The target was a xylose isomerase-like TIM barrel protein from Paenibacillus sp. OV219, possibly a single domain of it. Its site was a largely hydrophobic patch of strand and helix, bordered by loops carrying polar and charged groups. The binder was a nanobody, and both chains are numbered sequentially.

Target sequence: MYLLLEPLNRYEDHMINRVEQAVSLIQRTGSSHIKVMADFFHMNIEEADITASIEQHYSNIGYFHLADSARKEPGTGHLDFRQPFAKLKELRYEGFLSLECGLSGERSKSLSDSVRYLKNNA

Starting nanobody: QVQLVESGGGLVQAGGSLRLSCTASGRTSGILGMAWFRQAPGKEREFLATVIWNSGRTYYMDSVKGRFTISRDKGKNTVYLQMDSLKPEDTAVYYCTALRLGPELTMYWGQGTQVTVSS

Computed backbone of the complex, before any changes:
Amino acid sequence: MYLLLEPLNRYEDHMINRVEQAVSLIQRTGSSHIKVMADFFHMNIEEADITASIEQHYSNIGYFHLADSARKEPGTGHLDFRQPFAKLKELRYEGFLSLECGLSGERSKSLSDSVRYLKNNA
Amino acid sequence: QVQLVESGGGLVQAGGSLRLSCTASGRTSGILGMAWFRQAPGKEREFLATVIWNSGRTYYMDSVKGRFTISRDKGKNTVYLQMDSLKPEDTAVYYCTALRLGPELTMYWGQGTQVTVSS
């Protein structure tokens, strides 16, 4: 686990919006204690290609926040999680994933089902 | 820049509790998060817990989850580490850190505070 730097969409922050920007800043510190926290909700707004950004920077990402375009759980909005999660599986990502969204059903079951679905079938 | 001063360390019996504090001063605008690390003699510095400054969201190492609680008071520029159910293996120097974004990203360290847990 690391100190986490989270890129935020342009409506919430003006300084760091894309994963590439965060990685550049982290690399200039020379510290091994800092990683990116990448939130799919923010990446959907700011990244030209979410899957490409993940592939290019996955070693500097220590945490993903999972949220669809409406900030509800994956599968309820416009985001295509299949390609990014297939890429994470191909890269053998072993970092953290957490839901950071509103839920559409029973909280504990919805969290468990969303994580299982994304890890196994994305 | 940013100065970090830890306090609250000391000697405590196993099973006991301590609360560490770390206050940031100087150029504290732009702090993005604060964290606690520790270093036991002859070992590498170990991450324990972090708090995202604006959201208050927290993350923990598995080894301390459930026993340690990180929290912050933005008004006092202070981060806390409540340590419960302490064990002799928790004996270490505990360091506060802060991540600040100014013209560049900088990670600051405090001087550390000693925690000693007797068996």

All structures and binding effects described here were computed, and none was measured.

At the start, the nanobody's CDR3 residues L99, L101, L105 and M107 covered the target's helix around L25 and the stretch from H33 to I34, with L101 reaching M15 and I16. Binder A35, F37 and F47 lay against the target's first three residues, and binder W109 against target H33. In CDR2, R57 and Y59 met target E100 and the neighbouring strands. Each mutant was made from the running best and compared with it.

## Mutant 1

R57->N + L99->F + L105->N was predicted to weaken binding greatly. Binder R57 had formed a salt bridge with target E100, L99 had touched target I34, and L105 had rested on target L25, I26 and T29. The mutant had no reliable placement, so lost charge, added bulk or a polar amide on the helix could each have been responsible.

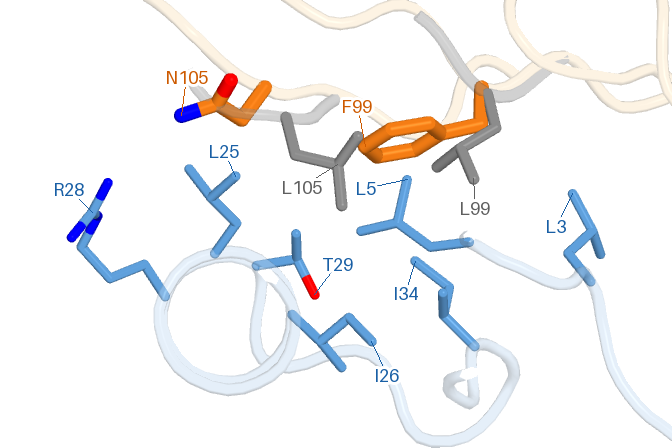
L105->N and L99->F laid onto the earlier pose near target L25, I26, T29 and I34, with old side chains gray, new ones orange and target residues blue. The close-ups each come from a single predicted structure, whose polar contacts are dashed; only those that persist from model to model count as bonds in the text.

## Mutant 2

With S29->F + N54->S + P103->A, predicted affinity was essentially unchanged. None of these loop positions made lasting contact with the target before or afterwards, which probably explained the tolerance. The starting design remained the running best.

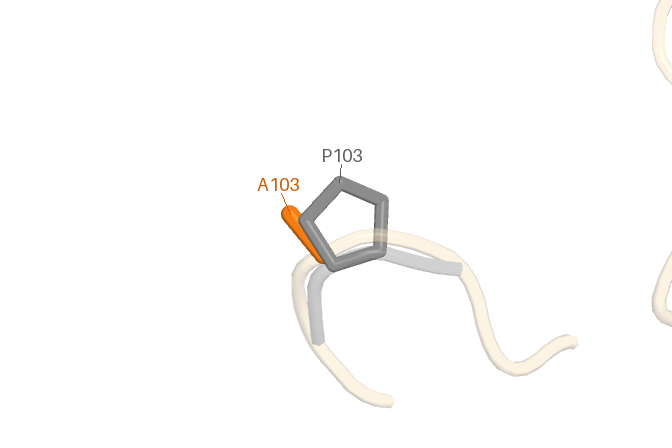
P103->A, with no target residue near enough to be drawn.

## Mutant 3

Predicted affinity fell sharply with A35->Q + R57->E + Y59->V. Binder A35 had sat against target L3, while Y59 had contacted target M1, L4, M37 and Y63 and hydrogen-bonded to H65. No dependable pose emerged. Glutamate at 57 may have repelled target E100, although crowding at 35 and the missing ring at 59 were also plausible causes.

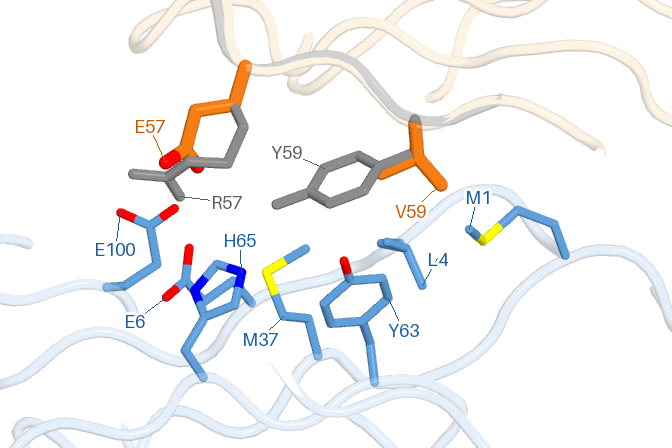
Y59->V and R57->E laid onto the earlier pose, near target M37, Y63, H65 and E100.

## Mutant 4

Y59->N + L99->W + G102->N brought a large fall in predicted affinity. Binder G102 had only grazed target M15. Asparagine offered less surface than tyrosine at 59, and tryptophan may have been too large beside target I34, but the complex was too uncertain to test either idea.

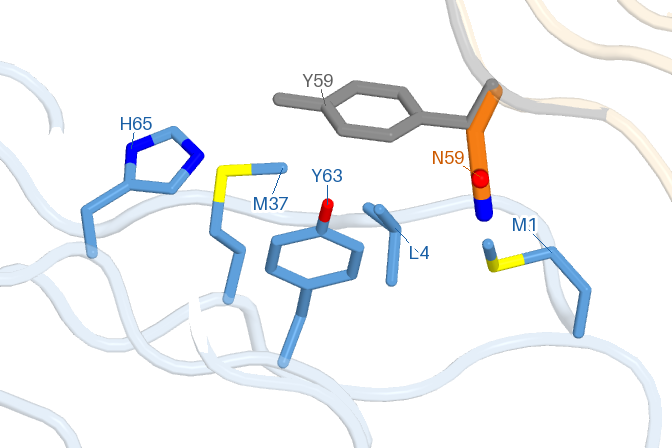
Y59->N laid onto the earlier pose, among target M1, L4, M37, Y63 and H65.

## Mutant 5

I52->A + N54->I + L105->I was predicted to weaken binding severely, leaving no trustworthy pose. Binder I52 had brushed target L4 and M37, and N54 had made no stable contact. Isoleucine kept position 105 hydrophobic, but its branch near the backbone may have suited the target helix poorly. The three effects could not be separated.

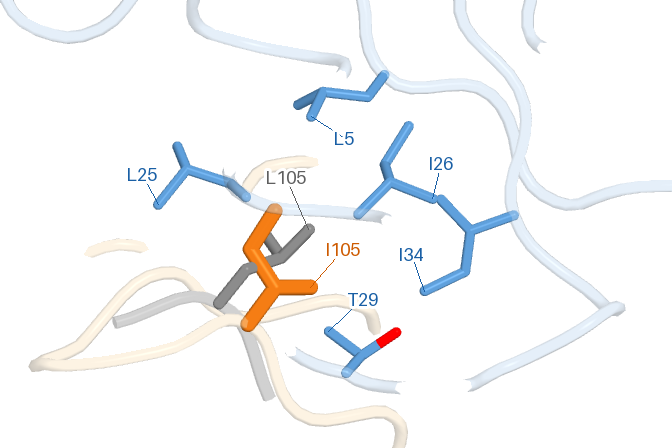
L105->I beside target L25, I26, T29 and I34.

## Mutant 6

For R57->K + L105->V, predicted affinity again fell steeply, and the binder could not be placed with confidence. Lysine retained the charge but lacked arginine's broad hydrogen-bonding group for target E100, while valine had less reach towards the target helix. Preserving chemical class was apparently insufficient at one or both positions.

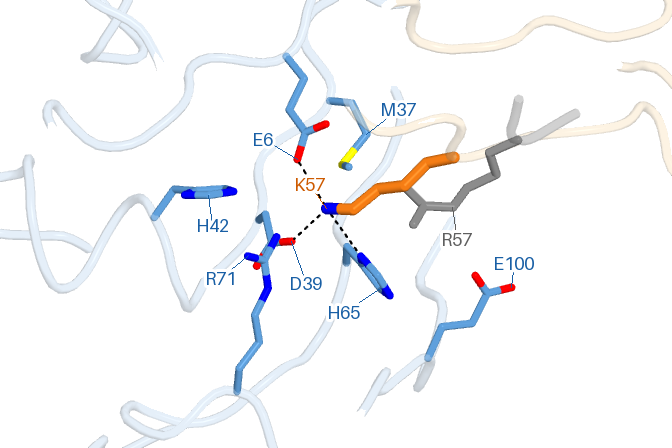
R57->K near target E6, H65 and E100.

## Mutant 7

R57->T + M107->Q lowered predicted affinity. Threonine could not replace the salt bridge to target E100, and glutamine put an amide where binder M107 had lain against target L3, H33 and I34. With no credible pose, neither mutation could be singled out.

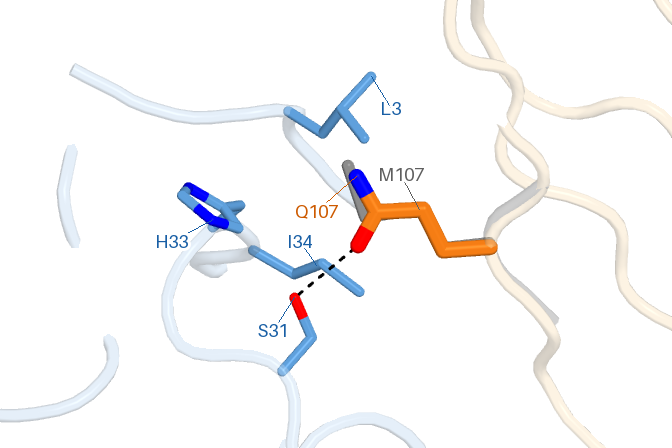
M107->Q beside target L3, S31, H33 and I34.

## Mutant 8

A large fall in predicted affinity followed L32->I + T50->I + R57->N. Binder L32 had lightly touched target L5, and T50 had skimmed target Y2 and L3. The mutant's placement was unresolved. Loss of the salt bridge was again a candidate, as was the larger side chain at 50.

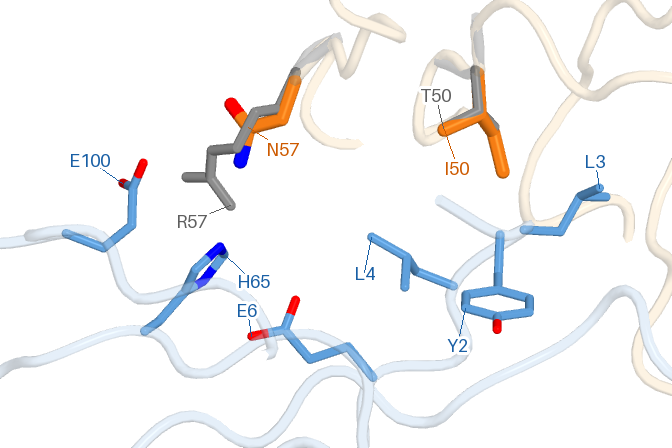
R57->N and T50->I laid onto the earlier pose, near target Y2, L3 and E100.

## Mutant 9

Y59->R left predicted affinity about level. Arginine gave up the tyrosine's contacts with target M1, L4 and M37, but lay against Y63, hydrogen-bonded to Y63 and H65, and formed a salt bridge with E100. The polar gains seemed to offset the lost packing. The starting design was retained.

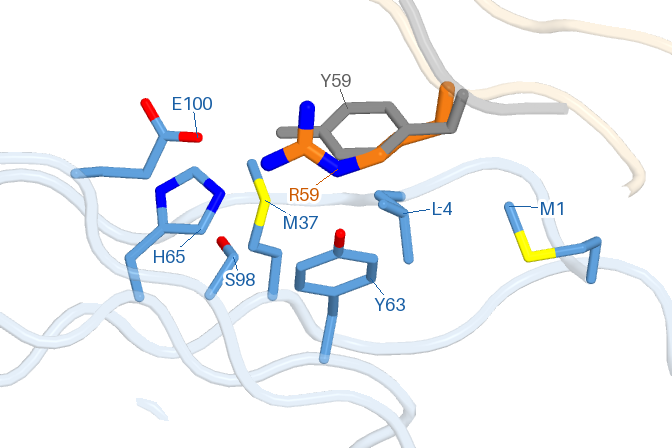
Y59->R among target M37, Y63, H65 and E100.

## Mutant 10

Predicted affinity rose with L99->I. The leucine had contacted target I34, whereas isoleucine reached both I34 and L3. Rearranging the same atoms probably gave a closer fit between these two hydrophobic strand residues. This mutant became the running best.

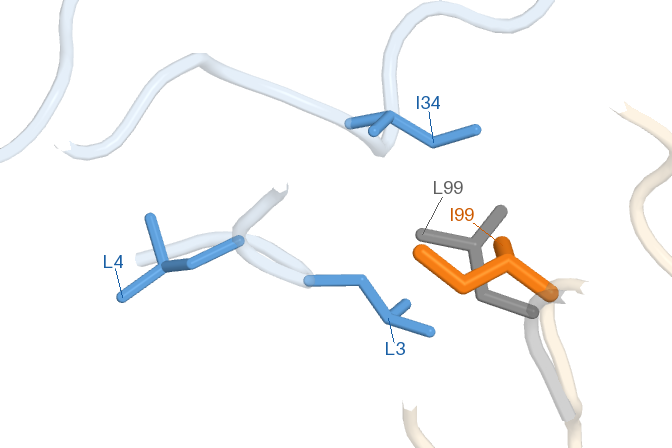
L99->I next to target L3, L4 and I34.

## Mutant 11

L32->Y + T50->S was predicted to strengthen binding, and both mutations were carried forward. Binder L32 had only brushed target L5 and I16, but tyrosine settled against L5 and hydrogen-bonded to the backbone of target E6. Serine at 50 kept a faint contact with target L3. Elsewhere, binder L105 gained target I34, while binder F37 lost target L3 and binder L101 lost target L25. The tyrosine offered the clearest explanation, although it was not tested alone.

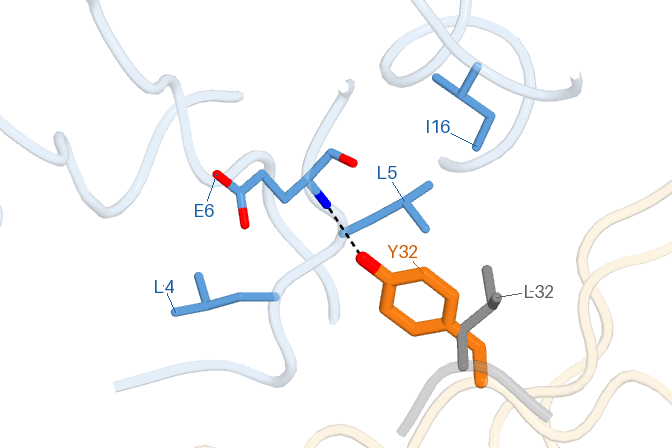
L32->Y beside target L5, E6 and I16.

## Mutant 12

Y32->I + Y59->V caused predicted affinity to fall heavily. Isoleucine at 32 lost the hydrogen bond to target E6 and scarcely reached L5. Valine at 59 still touched target M1, L4 and Y63, but no longer M37. Both short replacements appeared to leave the target strands less well covered.

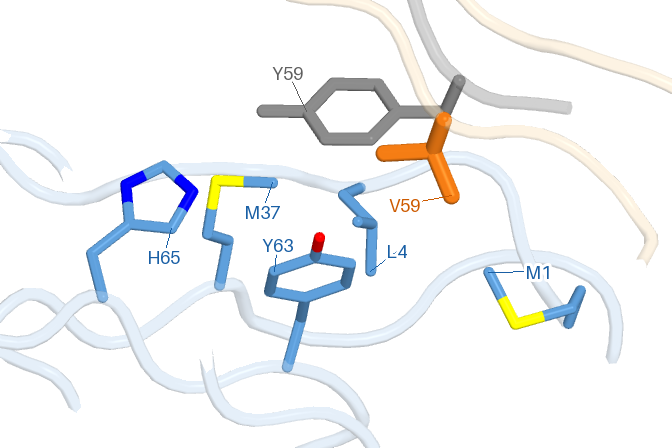
Y59->V among target M1, L4, M37 and Y63.

## Mutant 13

S50->L alone was predicted to weaken binding greatly. The serine had made only glancing contact with target L3, yet leucine left no convincing pose. Position 50 probably had little spare room, a reading consistent with the isoleucine in mutant 8.

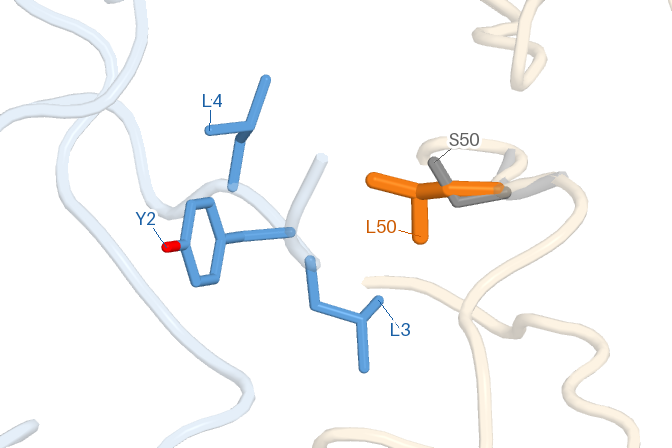
S50->L laid onto the earlier pose, beside target Y2, L3 and L4.

## Mutant 14

With Y59->L + T97->M, predicted affinity fell markedly. Leucine at 59, like valine, kept target M1, L4 and Y63 but missed M37. Methionine at 97 turned a marginal contact with target L3 into a firm one. However, binder A35 lost target L3, and binder M107 left target H33 and I34 for S31, suggesting that the added bulk displaced its neighbours.

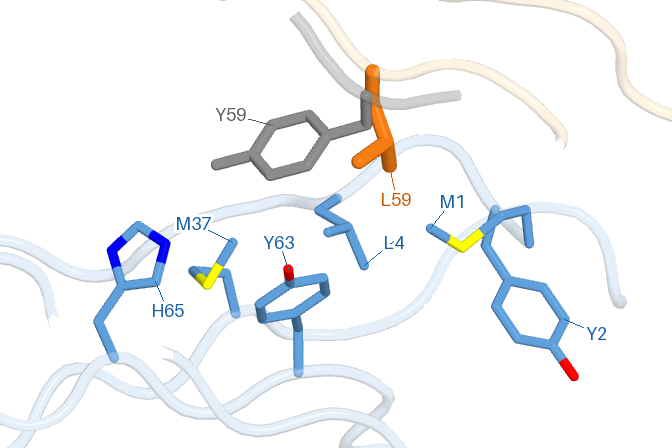
Y59->L among target M1, L4, M37, Y63 and H65.

## Mutant 15

G33->S + I99->L + M107->Q raised predicted affinity and became the running best. Glutamine at 107 gave up methionine's contact with target H33, kept I34 and added a hydrogen bond to S31. The restored leucine at 99 touched target L3 and I34, while position 33 still made no lasting contact. Binder F37, F47 and T97 gained packing against target L3 as A35 lost it. No single mutation could claim the gain, but the reappearance of Q107 suggested that R57->T had been the greater liability in mutant 7.

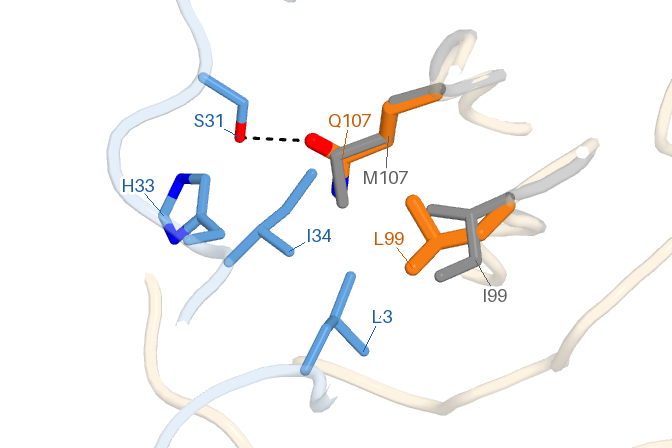
M107->Q and I99->L near target L3, S31, H33 and I34.

## The final design

The best design overall was mutant 15, which differed from the start by L32->Y + G33->S + T50->S + M107->Q. Its predicted affinity was far higher, and its modelled interface was of moderate confidence.

Final nanobody: QVQLVESGGGLVQAGGSLRLSCTASGRTSGIYSMAWFRQAPGKEREFLASVIWNSGRTYYMDSVKGRFTISRDKGKNTVYLQMDSLKPEDTAVYYCTALRLGPELTQYWGQGTQVTVSS

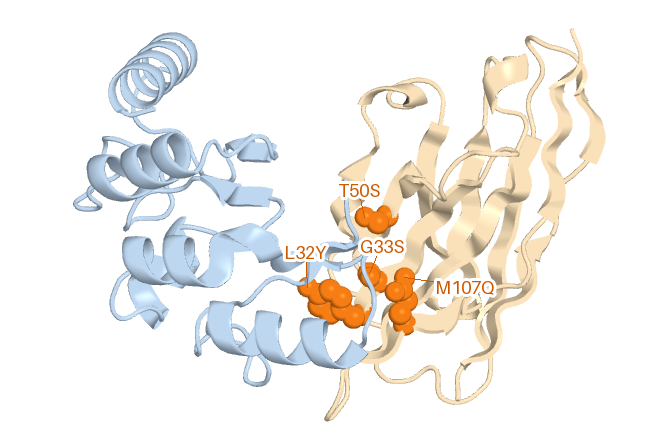
The final complex, with the target pale blue, the binder pale orange and side chains that differ from the start as orange spheres.

## What the target asked of a binder

The predictions favored a hydrophobic centre. Binder F37, F47, T97 and L99 surrounded target L3, L101 covered target I16, W109 met target H33, and L105 spanned target L25, I26, T29 and I34. Position 99 accepted leucine or isoleucine, depending on its surroundings.

Around that centre, they favored side chains able to reach polar partners: binder Y32 to the target E6 backbone, R57 to target E100, Q107 to target S31, and E104, present from the start, to target R28. Position 59 suited tyrosine or arginine, both long enough to hydrogen-bond to target H65.

The clearest thing to avoid was bulk at binder position 50, where serine or threonine fitted. Replacing R57 or L105, shortening Y59, or putting an aromatic ring at 99 also accompanied weaker predicted binding every time, although always alongside other mutations.